# Substitutions in a nanobody against Arabidopsis FAD synthetase 1

The target is chloroplastic FAD synthetase 1 (RIBF1) from Arabidopsis thaliana, possibly a single domain: AEGLSPVAGGIVALGKFDALHIGHRELAIQAARIGTPYLLSFVGLAEVLGWKPRAPIVAKCDRKRVLSSWASYCGNIAPVEFEIEFASVRHLNPQQFVEKLSRELRVCGVVAGENYRFGYRASGDASELVRLCKDFGISAYIINSVMDKNQVSVNTEEEDSKSKERGQVSSTRVRHALAAGDVRYVTELLGRPHRVISRTRTQDLTSKRGRISLQTSSLLNLPPGNGVYKACSLIVGDKHPISCKVIVDTSNLYIETEEERFHNSDESQEFQLLGIEFG

The starting binder is a 122-residue nanobody: ELQLVESGGGLVQAGGSLTVSCAASGRTFSDYYMGWSRQAPGKERELVAGITSGGSTYYADTVKGRFTISRDNAKNTLYLQMNSLKPEDTAMYYCAAKPSYWYDLSDDYDYWGQGTQVTVSG

The two are predicted to dock like this:
């Protein structure tokens, strides 16, 4: 099987992995219990479906760091993300999609949530996924939804969909919590502090009186809503997180620290990536 | 881009009926799972009803038997027929959409309308 897909022989988690939140992590964990874990992501959805482009929750350049942090949950194997152009699969019926997984991608198994729908016009459900996978020699594992804020499954194993959907971990819930500035809640939903990445001019890293001023247009992913965030960390390169206060407004993000200047081993570059963790 | 505009809200007496509708702009309407959510003053937004692109429906227990969700994919329109209305049904009703192709139905909606007010008196 030389030259086969990068996911050949693996266990593929199916879903939309925009936030890499703890519900997404659970799918990866379950995949890792069975075999080599992958996340199968679709790209180009906004273009195909006519969506208005939205800032990503996780910067693309930061996704590998997040997935690597899941290795400790996944038997020391960080899940790997495999991307498929959505246009290439949007019209497949459920059988055609499972055939693609089996014969083209050569996966060994799949993991999906209990309310998963797939295939053109959502004609396939979790039961059909299991049946079709069996027909094509692929294992299929259906995973219960992850609930937030300690109101998850400990109170009821199966919740009424109305109430529990509002309590379920989801990407829109992450977006709403970010917009509200509730970074503690965002941390609970993500299972990690939210990290915002800025592509920052090097000259701005030595800015005046311990304040760095960034435009929100330089951010590669979604910041929290307007407000003052006192317990943040500034990350330059791989080392030396620096305690800071961050002020977010509509057009600008200000970083204030006791240190007047950030030591950076590569001051000759015009731009650098700056991480801001909201804690 | 997909835009959702609700209409048909208004004032109605308890026990009465009302239909709200949601017009979608875009040729990809048939690729979406559609839903109605509502938010009463001081309360969290709650899912009322959902419908897949293939026509399978879901209802909250509080409205089951009284509300009917439907869609007309040719007209890019989503409907909610509300019968036997109660004062507790008073809320802003929001149309919502998410892609139904590759997503868990428990995942969140990507598009929301601005809402239409339904007020049930008596």
């Amino acid at each position: 099987a030389e030259g086969l897909s990068p996911v050949a022989g693996g266990i593929v988690a199916l879903g939309k992995f925009d936030a890499l939140h703890i519900g997404h992590r659970e799918l990866a964990i379950q995949a890792a219990r069975i075999g080599t874990p992958y996340l199968l992501s679709f790209v180009g959805l906004a273009e195909v479906l006519g969506w208005k482009p939205r800032a990503p929750i996780v910067a693309k350049c930061d996704r590998k760091r997040v997935l690597s942090s899941w290795a400790s949950y996944c038997g020391n194997i960080a899940p790997v993300e495999f991307e498929i152009e959505f246009a290439s699969v949007r019209h497949l019926n459920p059988q055609q999609f499972v055939e693609k997984l089996s014969r083209e991608l050569r996966v060994c198994g799949v993991v999906a949530g209990e309310n998963y729908r797939f295939g053109y016009r959502a004609s396939g459900d979790a039961s059909e996924l299991v049946r079709l996978c069996k027909d094509f020699g692929i294992s299929a594992y259906i995973i219960n939804s992850v609930m937030d804020k300690n109101q998850v499954s400990v109170n009821t194993e199966e919740e009424d969909s109305k109430s529990k959907e509002r309590g379920q971990v989801s990407s829109t819930r992450v977006r709403h919590a970010l917009a509200a500035g509730d970074v503690r809640y965002v941390t609970e939903l993500l299972g990690r502090p939210h990290r915002v990445i800025s592509r920052t001019r090097t000259q701005d890293l030595t800015s005046k009186r311990g304040r760095i001023s960034l435009q929100t247009s330089s951010l590669l992913n979604l910041p929290p809503g307007n407000g003052v965030y006192k317990a943040c960390s500034l990350i330059v390169g791989d080392k030396h997180p620096i305690s800071c206060k961050v002020i977010v407004d509509t057009s600008n993000l200000y970083i204030e620290t006791e240190e007047e200047r950030f030591h950076n081993s590569d001051e000759s570059q015009e731009f650098q990536l700056l991480g801001i963790e909201f804690g | 881009e997909l835009q959702l505009v609700e209409s048909g809200g208004g004032l109605v007496q308890a026990g009465g009926s009302l239909t709200v509708s949601c017009a979608a702009s875009g040729r990809t309407f048939s690729d979406y799972y559609m839903g109605w959510s509502r938010q009463a003053p001081g309360k969290e937004r709650e899912l009322v009803a959902g419908i897949t692109s293939g026509g399978s429906t879901y209802y909250a227990d509080t409205v089951k038997g009284r509300f009917t969700i439907s869609r007309d994919n040719a007209k890019n329109t989503l409907y909610l027929q509300m019968n036997s209305l109660k004062p507790e049904d008073t809320a802003m009703y929001y149309c919502a959409a998410k892609p139904s192709y590759w997503y868990d139905l428990s995942d969140d909606y990507d598009y929301w309308g601005q809402g239409t007010q339904v007020t049930v008196s008596g």

The target site combines hydrophobic residues (Leu49, Trp51, Phe86), basic ones (Lys16, Arg54), a loop from Asn115 to Ala122 and a polar stretch around Gln168. Numbering is sequential along each chain and follows no antibody scheme. All structures and binding outcomes here are computational estimates, and none has been measured.

## Y32W + S100F

What happens with larger aromatic side chains in binder loops CDR1 and CDR3?

The modelled interaction stays about the same, so the starting design is retained. Neither design docks reliably enough to interpret contacts.

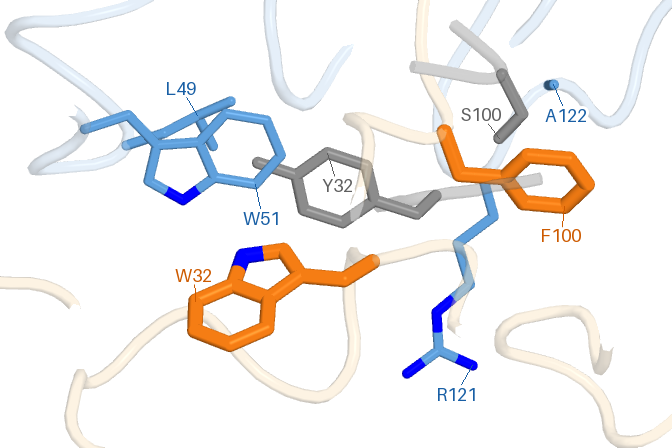
Y32W + S100F, with old side chains gray, new ones orange, and target Leu49, Trp51, Arg121 and Ala122 blue. In every panel, a dashed line is a polar contact in that particular model; only those that persist from model to model count as bonds in the text.

## Y33A + S106P

What if CDR1 loses a ring and CDR3 gains a proline?

The modelled interaction gets slightly stronger, making this the best design so far. The binder's placement remains uncertain, so contacts cannot explain the gain.

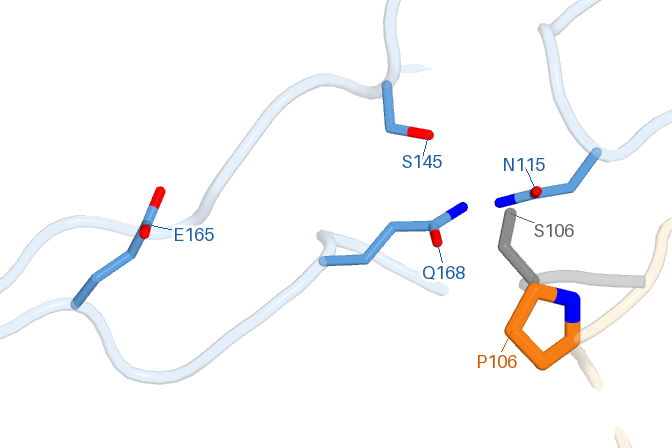
S106P with target Asn115 and Gln168.

## P106S + D108E

How does the binder fare with Ser106 restored and a longer acid at 108?

A slightly weaker modelled interaction results, and the variant is dropped. Without a dependable pose, the cause is unclear.

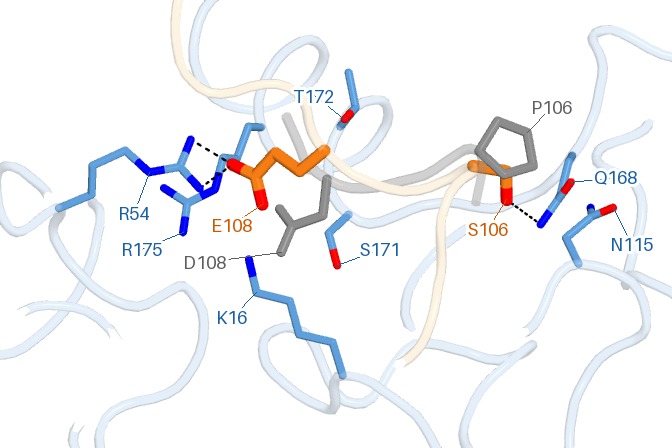
P106S + D108E with target Lys16, Arg54, Asn115 and Gln168.

## P99L + P106S

What follows from replacing both CDR3 prolines?

The modelled interaction hardly changes, and neither substitution is kept. Binder Leu99 rests against target Leu49 and Trp51, while binder Ser106 meets target Asn115 and hydrogen-bonds to Gln168. Plausible contacts alone do not guarantee a gain.

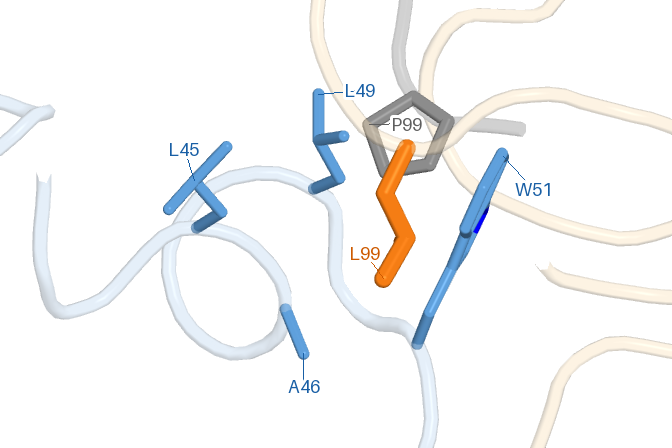
P99L with target Leu45, Ala46, Leu49 and Trp51.

## S100G + P106S

Suppose Ser106 returns alongside a glycine at 100?

This slightly strengthens the modelled interaction, and both substitutions carry forward with Ala33. The binder now has a definable pose, although Gly100 only grazes target Arg121 and Ala122, and Ser106 only brushes target Gln168. Added loop flexibility may help, but these contacts explain little.

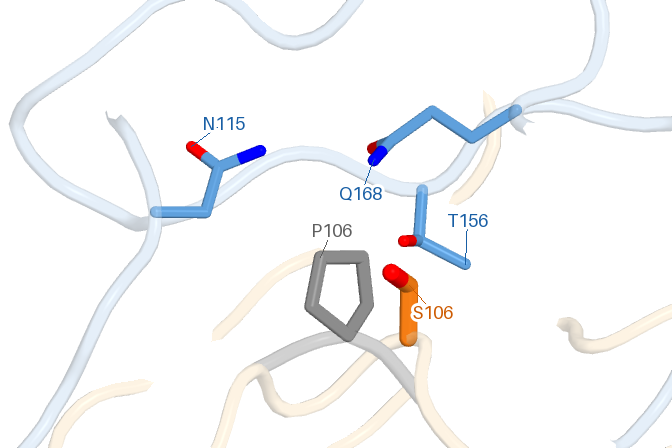
P106S with target Asn115, Thr156 and Gln168.

## G100S + Y109F

What if Ser100 returns and binder Tyr109 loses its hydroxyl?

The modelled interaction gets weaker, so the variant is set aside. Tyr109 makes only marginal contact with target Arg54 and Thr172, and the variant cannot be placed reliably, leaving the loss unexplained.

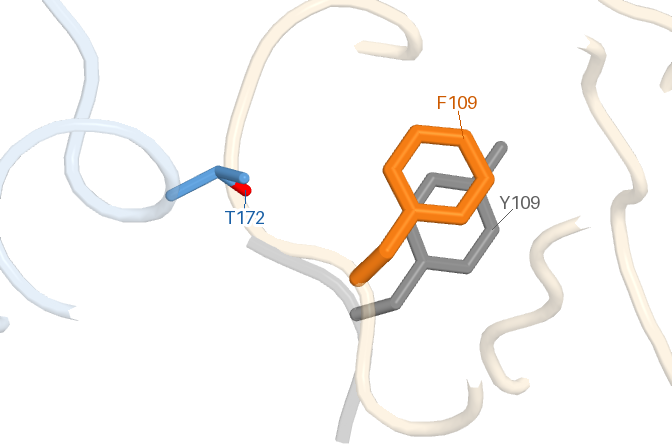
Y109F with target Thr172.

## S53D + G54S + G100S

How do two CDR2 substitutions combine with Ser100?

They leave the modelled interaction about level and are not adopted. Binder Asp53 forms a salt bridge with target Arg121, which Ser53 scarcely reaches, while position 54 stays peripheral. Binder Ser100 gains a backbone hydrogen bond with target Ala122, but binder Ser30 loses its bond to Arg121. The gains and loss may cancel.

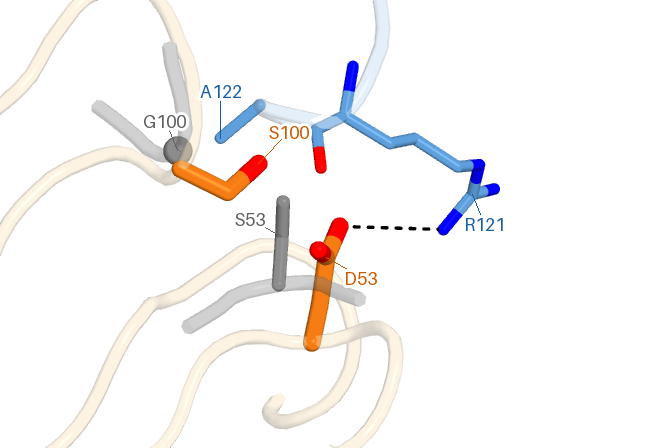
S53D and G100S with target Arg121 and Ala122.

## G100S + Y101F

What if Ser100 returns and binder Tyr101 loses its hydroxyl?

The modelled interaction gets stronger, and this becomes the best design so far. Whereas Tyr101 lies against target Phe86 alone, Phe101 also reaches Val89, Arg90, Gly119 and Tyr120. Position 100 still makes little contact. A less polar ring plausibly settles better into this partly hydrophobic patch, though the two substitutions are not tested separately.

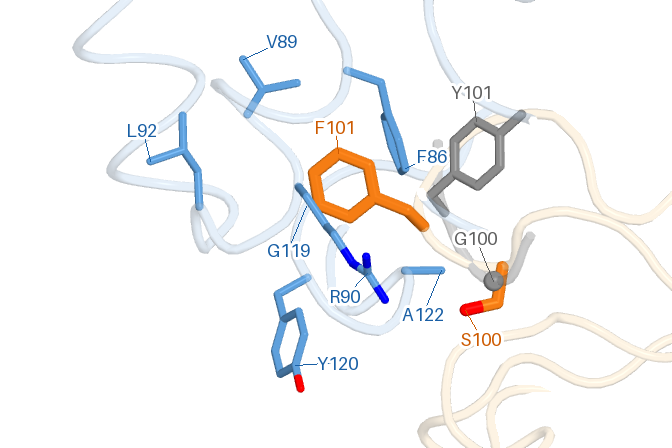
G100S + Y101F with target Phe86, Val89, Arg90, Tyr120 and Ala122.

## Y32V

What does a small, branched side chain do at binder position 32?

Little changes in the modelled interaction, so Tyr32 stays. Val32 still touches target Trp51 but gives up tyrosine's hydrogen bond to it and the contact with Leu49. Binder Thr28 and Asp31 pick up Leu49, perhaps compensating, while binder Ser106 loses its bond to target Gln168.

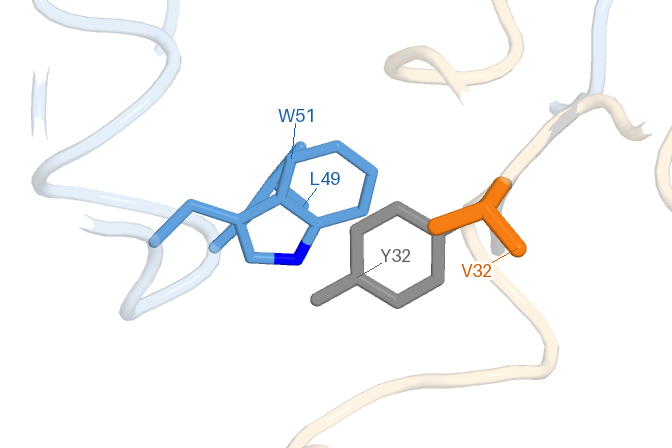
Y32V with target Leu49 and Trp51.

## K98R + F101Y

What comes of arginine at 98 with Tyr101 restored?

The modelled interaction probably gets weaker, and the pair is discarded. Beforehand, binder Lys98 only skims target Trp51 and Phe101 is well packed. Afterwards the pose is too uncertain to show which substitution matters.

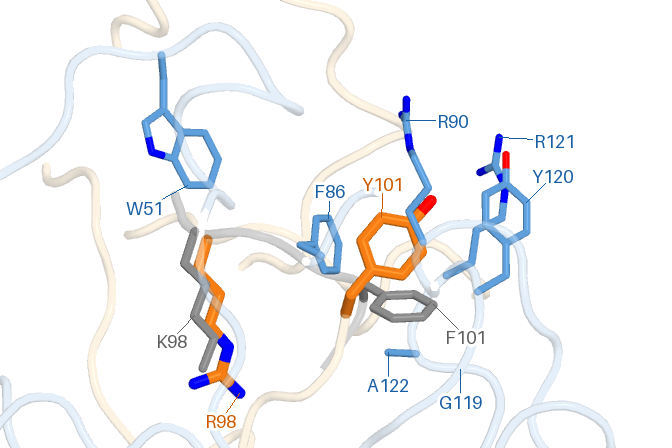
K98R + F101Y with target Trp51, Phe86 and Tyr120.

## R27F + F101Y

What comes of phenylalanine at 27 with Tyr101 restored?

The modelled interaction holds roughly steady, and the best design so far stands. Binder Phe27 loses arginine's hydrogen bond to the target Leu49 backbone and finds no lasting partner. Binder Tyr101 keeps target Phe86 and Tyr120, trading the ring's other contacts for Leu49 and Arg121. The Arg27 bond therefore seems dispensable here.

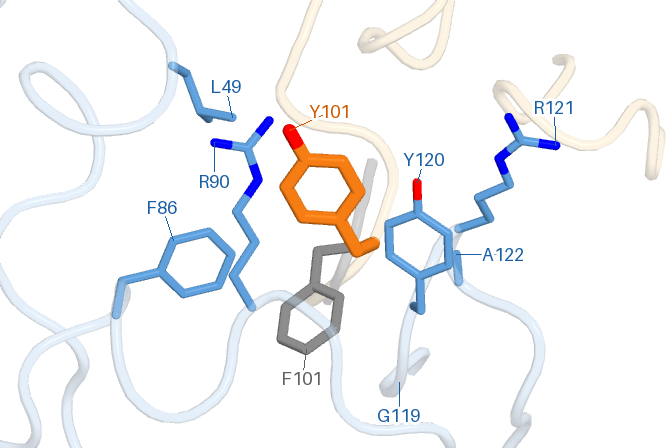
F101Y with target Leu49, Phe86, Tyr120 and Arg121.

## K98E + F101Y

What comes of glutamate at 98 with Tyr101 restored?

A stronger modelled interaction makes this the best design so far. Where Lys98 hardly engages the target, Glu98 forms a salt bridge with target Lys16. Binder Tyr101 lies along target Tyr120, Arg121 and Ala122. Binder Arg27 gains contact with target Trp51, while binder Tyr32 loses its hydrogen bond there.

This variant differs from K98R + F101Y only at 98, so glutamate is favored over arginine, probably because it complements the charge of Lys16.

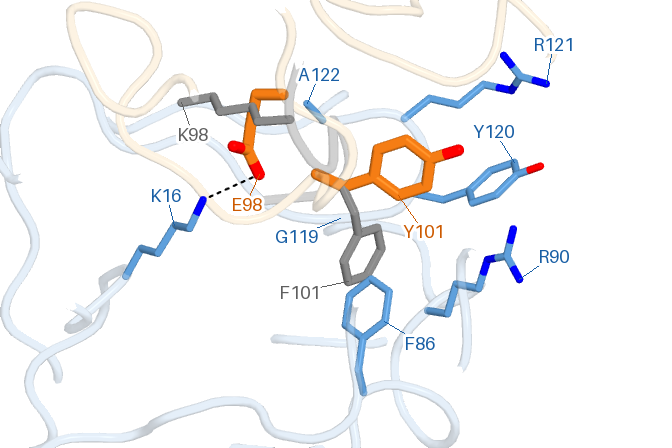
K98E + F101Y with target Lys16, Tyr120, Arg121 and Ala122.

## E98K + Y103F

What if Lys98 returns and binder Tyr103 loses its hydroxyl?

The modelled interaction weakens, and neither substitution is kept. The salt bridge to target Lys16 disappears, and binder Leu2 and Arg27 leave target Trp51. Binder Phe103 keeps the backbone hydrogen bond with target Arg117 but shifts its packing from Arg117 and Ala122 to Gly15, Lys16, Phe42 and Leu45. The new contacts apparently cannot offset the losses.

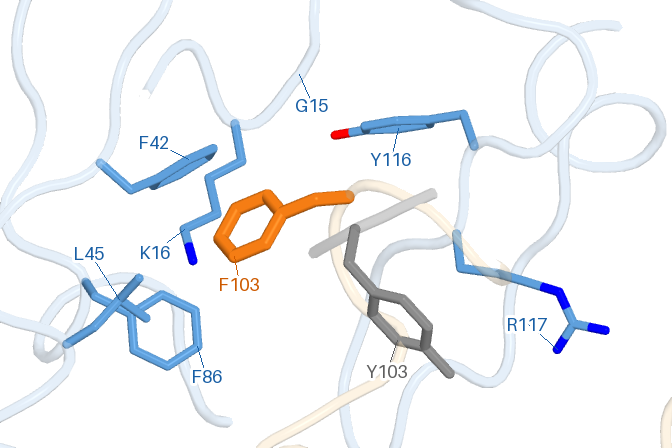
Y103F with target Gly15, Lys16, Phe42, Leu45 and Arg117.

## E98K + S106Y

What if Lys98 returns with a tyrosine at 106?

The modelled interaction becomes far weaker, so Glu98 and Ser106 remain. The Lys16 salt bridge is lost again. Binder Tyr106 lies against target Asn115 and Gln168 without serine's hydrogen bonds to them. Since E98K + Y103F suffers less, a bulky ring seems poorly suited to this polar spot, though Phe103 might also have cushioned that loss.

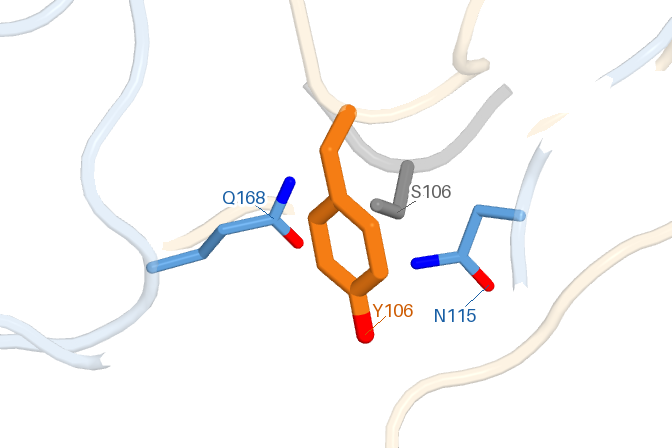
S106Y with target Asn115 and Gln168.

## The resulting design and what the target wants

The overall best design comes from the K98E + F101Y variant: ELQLVESGGGLVQAGGSLTVSCAASGRTFSDYAMGWSRQAPGKERELVAGITSGGSTYYADTVKGRFTISRDNAKNTLYLQMNSLKPEDTAMYYCAAEPSYWYDLSDDYDYWGQGTQVTVSG

After the reversions, it differs from the start only by Y33A + K98E. Its modelled interaction is far stronger, and its interface is predicted with moderate confidence. The contribution of Ala33 is never isolated.

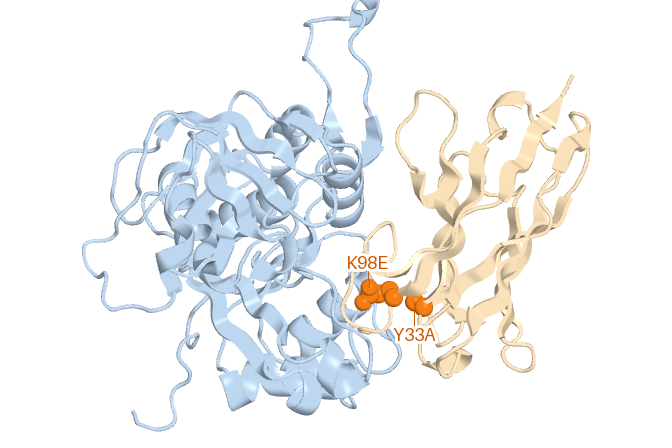
The final complex, with the target pale blue, the binder pale orange and the Y33A + K98E side chains as orange spheres.

The predictions favor an interface carried by CDR3, with acids facing the target's basic residues: binder Glu98 pairs with Lys16, and binder Asp110 with Lys16 and Arg54. Aromatics supply much of the packing. Binder Trp102 sits among target Phe42, Phe86, Phe97 and Phe118, binder Tyr32 and Tyr111 meet target Trp51, and position 101 accommodates tyrosine or phenylalanine. Binder Tyr103 and Leu105 bond backbone to backbone with target Arg117 and Asn115, beside a small hydrogen-bonding serine at 106. Several of these roles, including those of Trp102 and Asp110, rest on modelled contacts alone.

The predictions argue against a positive charge at binder position 98 and, less certainly because the substitutions come paired, against a bulky ring at 106 or phenylalanine at 103 or 109.